Mutational analysis of a nanobody designed against a MerR family regulatory protein

The target was a MerR family regulatory protein from Candidatus Kryptonia.

Target sequence: MIYYIKDLALRLGVSRVTIINWEKRGFLKKPKRDKNNRRIYTDDDIREILSLVRETDYFKNLKKYRRNKKSNQTG

Starting nanobody, numbered sequentially along the chain: QVQLQESGGGLVQAGGSLRLSCVASGRTDGLDRRVWFRQAPGKERKFVAAINRGIIMYAESVKGRFTISRDNAKNTVHLQMNSLKPEDTAVYYCHSYDNYEYEKYWGKGTQVTVSS

Structure prediction before any mutation:
């Protein structure tokens, strides 16, 4: 099965821009592209990336920090 | 074509140490990213550590206990595992990805067993 970046973003709970930035910084691998230059992911790619993101403190802390920053603000 | 071979696994008591090695051979040009995954019996394969040029990442469960390093002269990546725990028991797989040909490579794995 072939997936696109929107499918990965949905499963990770982040924006597509976030995924692209992670890729640019070298935290994620650069995926294959289809003939329309869209990023494509296999089932195995999805599982590997989900494991990396879910198991590493860096990604968890960035998501938590962003949400905590919003929740800590008062009007 | 790339071949990855893991070594250094074994049986060790809790609190002990092991050093895993992953040697890459064949067409190793462009293999900047090397990753360790592990798979415990009945569990899915999980990320452990990665090295991608100067970028190093660890799973939270191993941070501070495991150290990944690279010896470019030998196309070898090491995983120094200290303060081992029974929950570290798994088959450890070396994984690499070629950014130019978009090819994935996996080793056959090396068993690590940590007894209490």

All structures were generated by a model, and all effects on binding were predicted by scoring them, not measured.

Round 1 put threonine in place of Asn52 in the nanobody's CDR2 and tryptophan in place of Tyr97 in CDR3. Asn52 had formed a hydrogen bond with the backbone of target Gly26, while Tyr97 had lain against target Lys29 and Lys30 and bonded to the latter's backbone. Computed binding went down sharply, and the starting design was kept. The variant could not be placed reliably on the target. Either mutation may have broken a backbone hydrogen bond by changing the reach of the side chain.

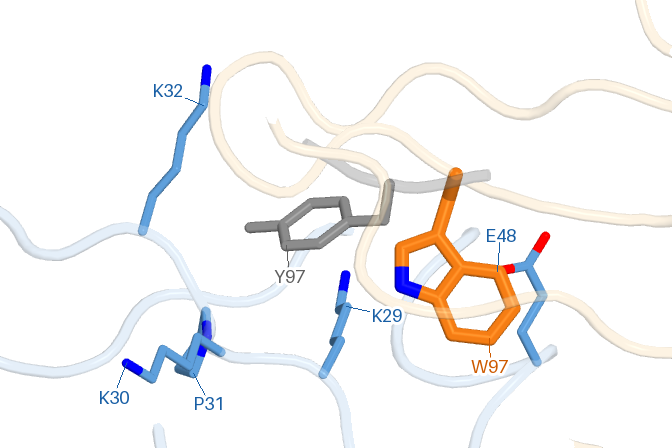
Tryptophan in place of Tyr97, with the old side chain in gray, the new one in orange, and target residues including Lys29, Lys30 and Pro31 in blue. Here and below, any dashes link polar atoms that lie close in one sampled model; the text goes by what most predictions agree on, which may be fewer bonds.

Round 2 introduced aspartate in place of Asn99 and arginine in place of Lys104, both in CDR3. Asn99 had only grazed target Lys30. Lys104 had formed salt bridges with Asp45 and Glu48 on a target helix, close to the positive charge of target Lys29. The pair was predicted to strengthen binding and became the best design so far. Asp99 remained marginal, whereas Arg104, still near Lys29, kept both bridges and also reached target Asp44. Its broad guanidinium group may suit this acidic cluster, although neither mutation was tested alone.

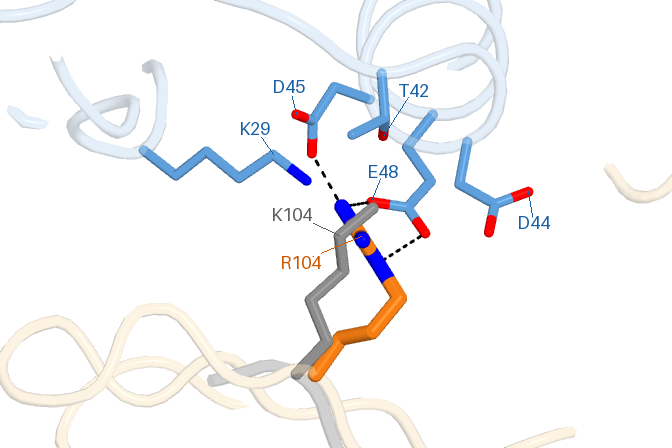
Arginine in place of Lys104, beside target Lys29, Asp44, Asp45 and Glu48.

Round 3 tested arginine in place of Tyr58, a CDR2 residue in glancing contact with target Glu55 and Thr56. Computed binding was essentially unchanged, and the mutation was not adopted. The arginine merely brushed the same residues and target Asp57, apparently too loosely to profit from their acidic groups.

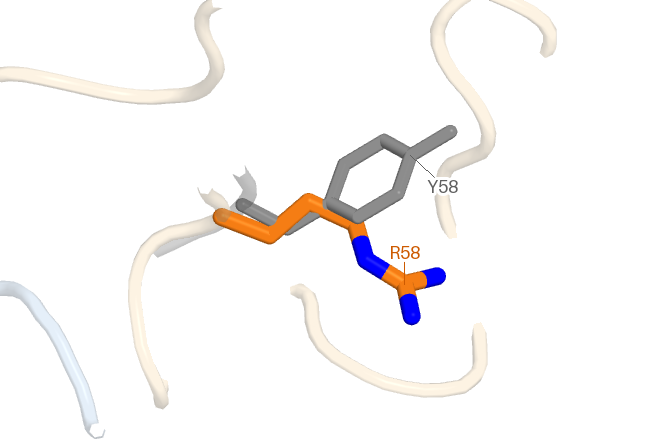
Arginine in place of Tyr58, with no target residue near enough to be drawn.

Round 4 combined tryptophan in place of Arg33, histidine in place of Asn52, arginine in place of Tyr58 and tryptophan in place of Tyr102. Arg33, in CDR1, had hydrogen-bonded to the target backbone at Gly26 and Phe27, and Asn52 at Gly26. Tyr58 had been peripheral, and Tyr102 had rested on target Pro31 and Lys32. The variant was superior by the score, and all four mutations were carried forward.

Trp33 now lay along the target loop from Gly26 to Lys29. His52 kept the bond to target Gly26 and also packed against it, while Trp102 retained the tyrosine's contacts and added a hydrogen bond to the backbone of target Pro31. Arg58 stayed at the margin and had been neutral alone. Fuller coverage of the loop by the three new rings was therefore the likely benefit, but their shares could not be separated.

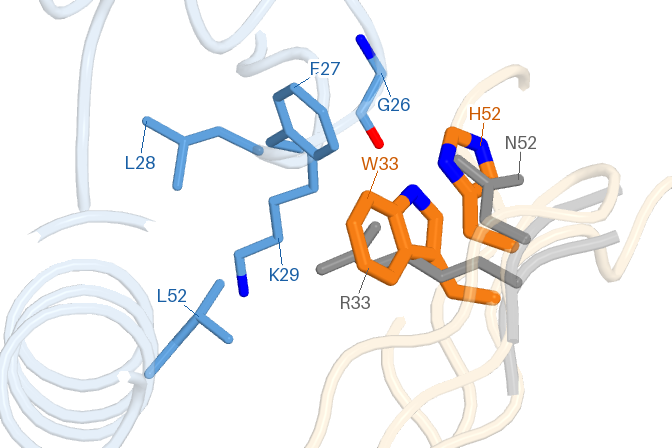
Tryptophan in place of Arg33 and histidine in place of Asn52, with target Gly26, Phe27, Leu28 and Lys29.

Round 5 placed histidine in place of Trp33, phenylalanine in place of His52, glycine in place of Arg53 and phenylalanine in place of Tyr97. Trp33 had covered the target loop, His52 and Tyr97 had bonded to its backbone at Gly26 and Lys30 respectively, and Arg53 had made no consistent contact. The set was expected to reduce affinity greatly and was discarded. No dependable binding geometry emerged. Phenylalanine's side chain cannot make either hydrogen bond, and histidine offers less surface than tryptophan, so several holds on the loop may have been lost together.

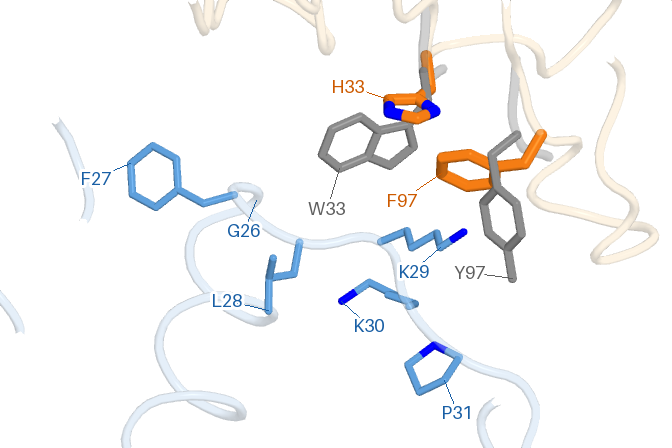
Phenylalanine in place of Tyr97 and histidine in place of Trp33, overlaid on the earlier pose beside target Gly26 to Pro31.

Round 6 brought leucine in place of Trp33, isoleucine in place of Met57, asparagine in place of Arg58 and tyrosine in place of Asp99. On the target, Trp33 had spanned Gly26 to Lys29, Met57 had touched Phe27, Arg58 had skimmed Thr56, and Asp99 had by now gained a hydrogen bond to the Lys30 backbone. By the score, the variant was far inferior to the best design so far. Its contacts were uncertain, but branched aliphatic side chains may have fitted the loop less well than a flat indole and a flexible methionine.

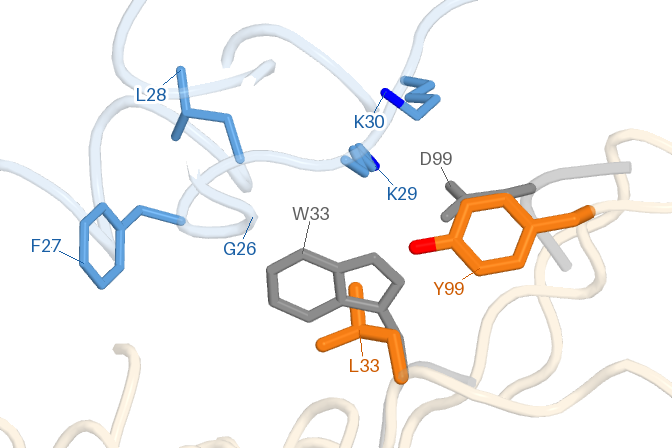
Leucine in place of Trp33 and tyrosine in place of Asp99, overlaid on the earlier pose beside target Gly26 to Lys30.

Round 7 paired lysine in place of Arg53 with threonine in place of Ile55. Arg53 had lacked a stable partner, whereas Ile55 had pressed against target Gly26 and Phe27. The mutations were predicted to weaken binding substantially and were dropped. Lys53 likewise found no partner, and Thr55 touched only Phe27. Nanobody His52 also lost its packing against Gly26, although nanobody His95 gained a hydrogen bond to target Glu48. The smaller, more polar threonine probably loosened the fit around Gly26, but an effect of the lysine could not be excluded.

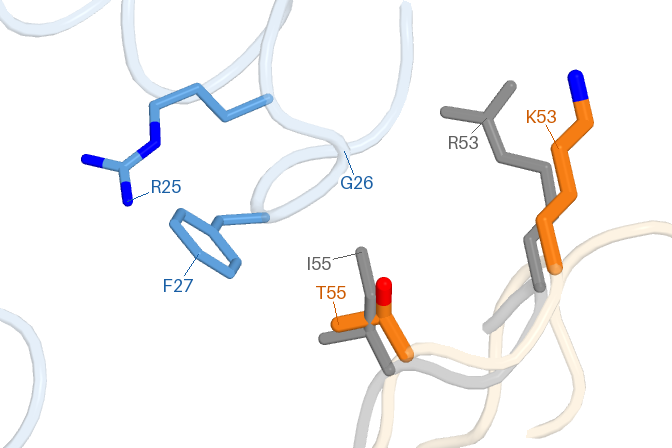
Threonine in place of Ile55 and lysine in place of Arg53, with target Arg25, Gly26 and Phe27.

Round 8 examined lysine in place of Arg58, which had made only faint contact with target Thr56. No appreciable change in affinity was expected, so arginine stayed. Lys58 lightly touched target Glu55, Thr56 and Asp57. The similar results for tyrosine, arginine and lysine suggested that this position contributed little.

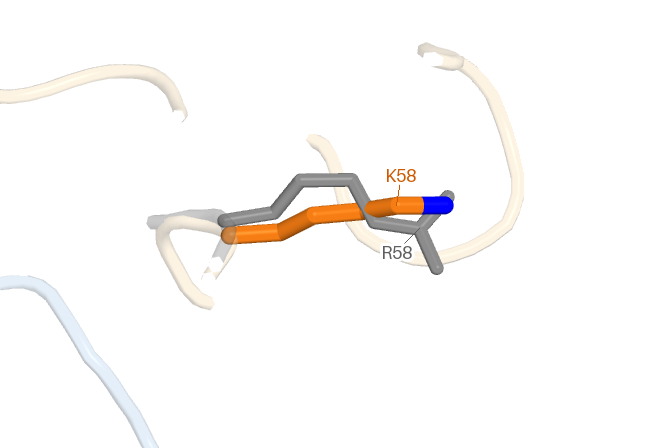
Lysine in place of Arg58, with no target residue within drawing distance.

Round 9 comprised tyrosine in place of Trp33, proline in place of Ile55, tyrosine in place of Trp102 and serine in place of Arg104. The first three original residues had lined the target loop between Gly26 and Lys32, and Arg104 had paired with target Asp45 and Glu48. Computed binding went down steeply, and the round 4 design was retained. The complex was too uncertain to interpret, though serine cannot form salt bridges and the other mutations plausibly reduced coverage of the loop.

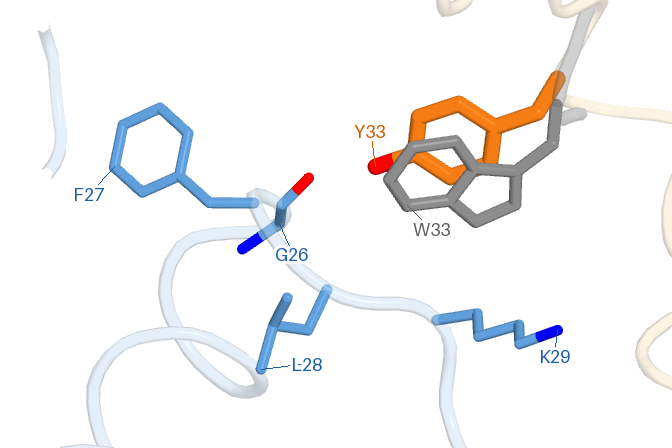
Tyrosine in place of Trp33, superimposed on the earlier pose with target Gly26 to Lys29.

Round 10 used glutamate in place of Trp33, leucine in place of Ile55, aspartate in place of Tyr97 and histidine in place of Arg104. Trp33 and Ile55 had shared target Gly26 and Phe27, Tyr97 had engaged target Lys29 and Lys30, and Arg104 had faced the acidic helix. This combination was far inferior by the score and gave no trustworthy structure. Acidic side chains might seem suited to a lysine-bearing loop, but the aromatic packing they displaced may have mattered more.

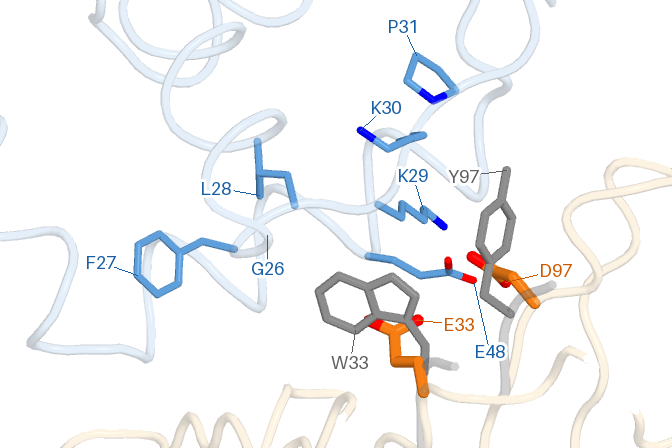
Glutamate in place of Trp33 and aspartate in place of Tyr97, overlaid on the earlier pose with target Gly26 to Pro31 and Glu48.

Round 11 tried aspartate in place of His52, tyrosine in place of Ala59, histidine in place of Tyr97 and tyrosine in place of Asp99. Ala59 had sat against target Glu55, and the others had bonded to the target backbone, His52 at Gly26 and both Tyr97 and Asp99 at Lys30. The mutations were predicted to weaken binding severely and were not kept. Without a reliable placement, disruption of these bonds could not be distinguished from crowding at nanobody position 59.

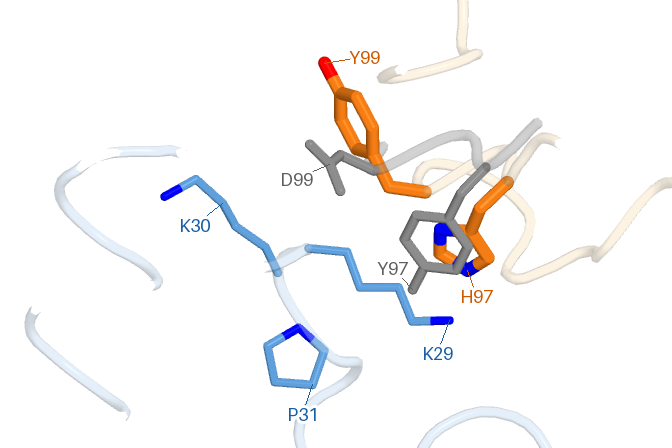
Histidine in place of Tyr97 and tyrosine in place of Asp99, superimposed on the earlier pose with target Lys29, Lys30 and Pro31.

Round 12 made a single mutation, leucine in place of Ala59, whose methyl group had contacted target Glu55. Computed binding went far down, and alanine was retained. The new contacts could not be established, but here the loss belonged to one position. There was probably too little room beside the target helix for a larger side chain.

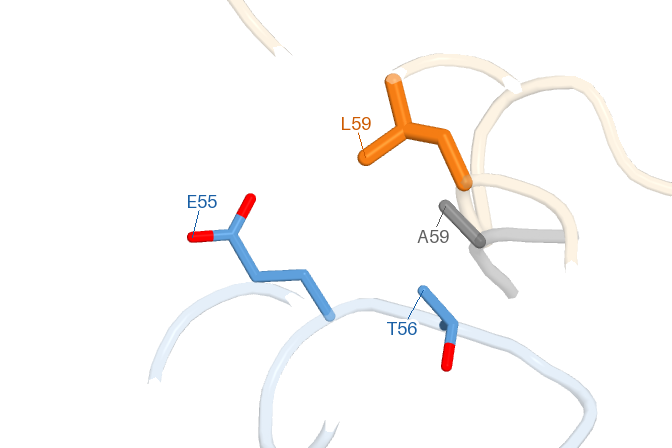
Leucine in place of Ala59, next to target Glu55 and Thr56.

Round 13 joined threonine in place of Ala59 with phenylalanine in place of Arg104. Ala59 had abutted target Glu55, and Arg104 had contacted target Asp44, Asp45 and Glu48. The pair was expected to reduce affinity markedly and was set aside. Modelling did not settle on a bound arrangement. Phenylalanine has no charge to offer the acidic cluster, and even threonine may have been too bulky at position 59.

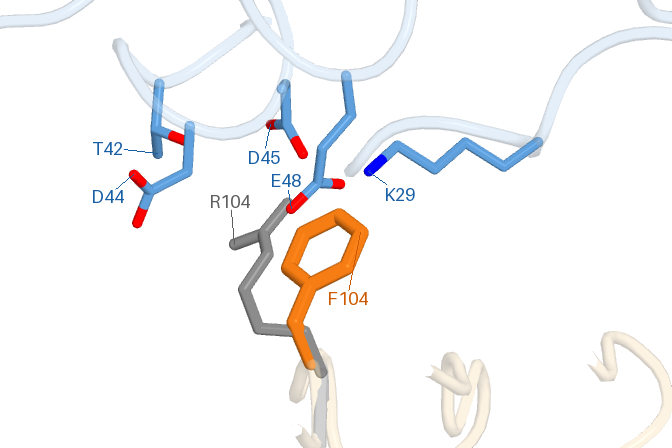
Phenylalanine in place of Arg104, overlaid on the earlier pose near target Asp44, Asp45 and Glu48.

Round 14 introduced tyrosine in place of both Met57 and Arg58, glycine in place of Trp102 and serine in place of Arg104. On the target, Met57 had met Phe27, Arg58 had grazed Thr56, Trp102 had covered Pro31 and Lys32, and Arg104 had bridged Asp45 and Glu48. The result was much inferior by the score, and its position on the target was unresolved. Removing both a large ring and a positive charge likely deprived CDR3 of contacts with loop and helix alike.

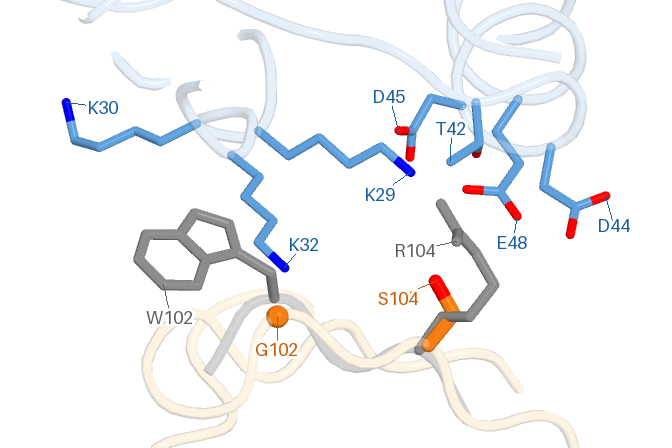
Serine in place of Arg104 and glycine in place of Trp102, overlaid on the earlier pose near target Lys32, Asp45 and Glu48.

Round 15 put asparagine in place of His52, tyrosine in place of both Arg58 and Trp102, and serine in place of Arg104. His52 and Trp102 had bonded to target Gly26 and Pro31, Arg58 had been marginal, and Arg104 had supplied the salt bridges. These mutations were predicted to weaken binding greatly, leaving the best design so far unchanged. No credible complex was obtained. Because three mutations restored starting residues, Ser104 was the likeliest cause, although the reversions may also have undone gains from round 4.

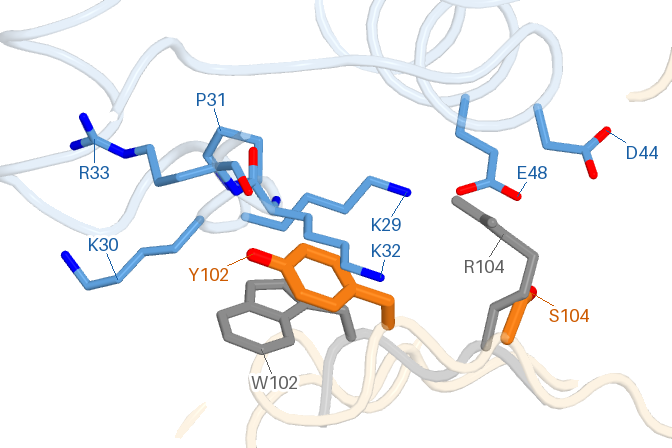
Serine in place of Arg104 and tyrosine in place of Trp102, superimposed on the earlier pose near target Pro31, Lys32, Asp44 and Glu48.

Round 16 combined phenylalanine in place of Ile55, serine in place of Arg58, glutamine in place of Asp99 and threonine in place of Trp102. Apart from the peripheral Arg58, all had held the target loop: Ile55 at Gly26 and Phe27, Asp99 at Lys30, and Trp102 at Pro31 and Lys32. Computed binding went down by a wide margin, and the variant was rejected. Its interface could not be modelled with confidence, but the fit may have suffered at both ends of the loop.

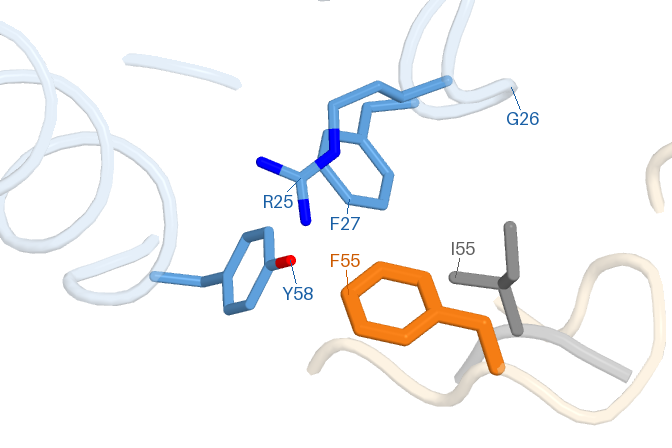
Phenylalanine in place of Ile55, beside target Arg25, Gly26 and Phe27.

Round 17 tested arginine in place of Glu101, a CDR3 residue with no persistent target contact. The mutation was expected to enhance affinity and was adopted. Arg101 made no lasting contact either, so the contacts did not explain the gain.

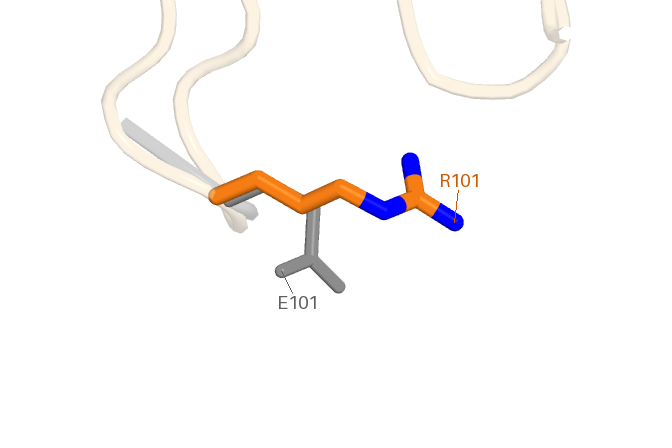
Arginine in place of Glu101, with no target residue close enough to appear.

The round 17 design was the best overall. It was far superior to the start by the score, had a confidently predicted interface, and carried Trp33, His52, Arg58, Asp99, Arg101, Trp102 and Arg104 as its new residues.

Final sequence: QVQLQESGGGLVQAGGSLRLSCVASGRTDGLDWRVWFRQAPGKERKFVAAIHRGIIMRAESVKGRFTISRDNAKNTVHLQMNSLKPEDTAVYYCHSYDDYRWERYWGKGTQVTVSS

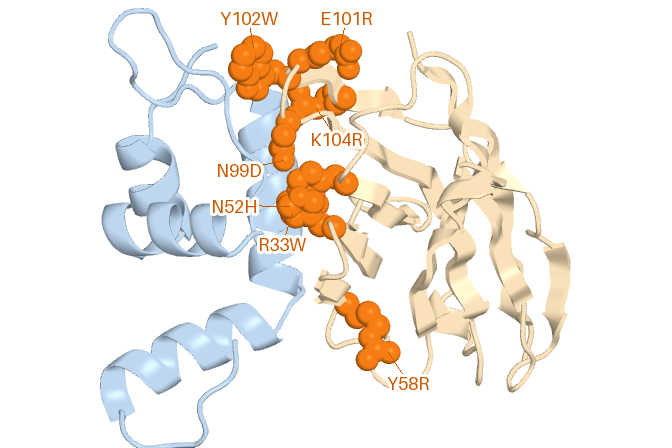
The whole final complex, with the target in pale blue, the nanobody in pale orange and the side chains that differ from the start as orange spheres.

The predictions favored a binder that covered the target loop from Gly26 to Lys32 while hydrogen-bonding to its backbone. On the nanobody, this meant large aromatic rings at 33 and 102, hydrogen-bonding side chains at 52, 97 and 99, and nonpolar Ile55 and Met57 against target Phe27. Along the target helix, they favored a long, positive side chain at nanobody position 104 and a small one at 59. The unmutated framework residues Phe37, Phe47, Glu60 and Trp106 completed that contact, spanning target Glu48 to Asp57. Nanobody position 58 tolerated the single mutations tried, and arginine was preferred to glutamate at 101. The clearest thing to avoid was bulk at 59. Combined mutations also argued, less directly, against removing the charge at 104, shrinking the rings at 33 and 102, or replacing Ile55 or Tyr97.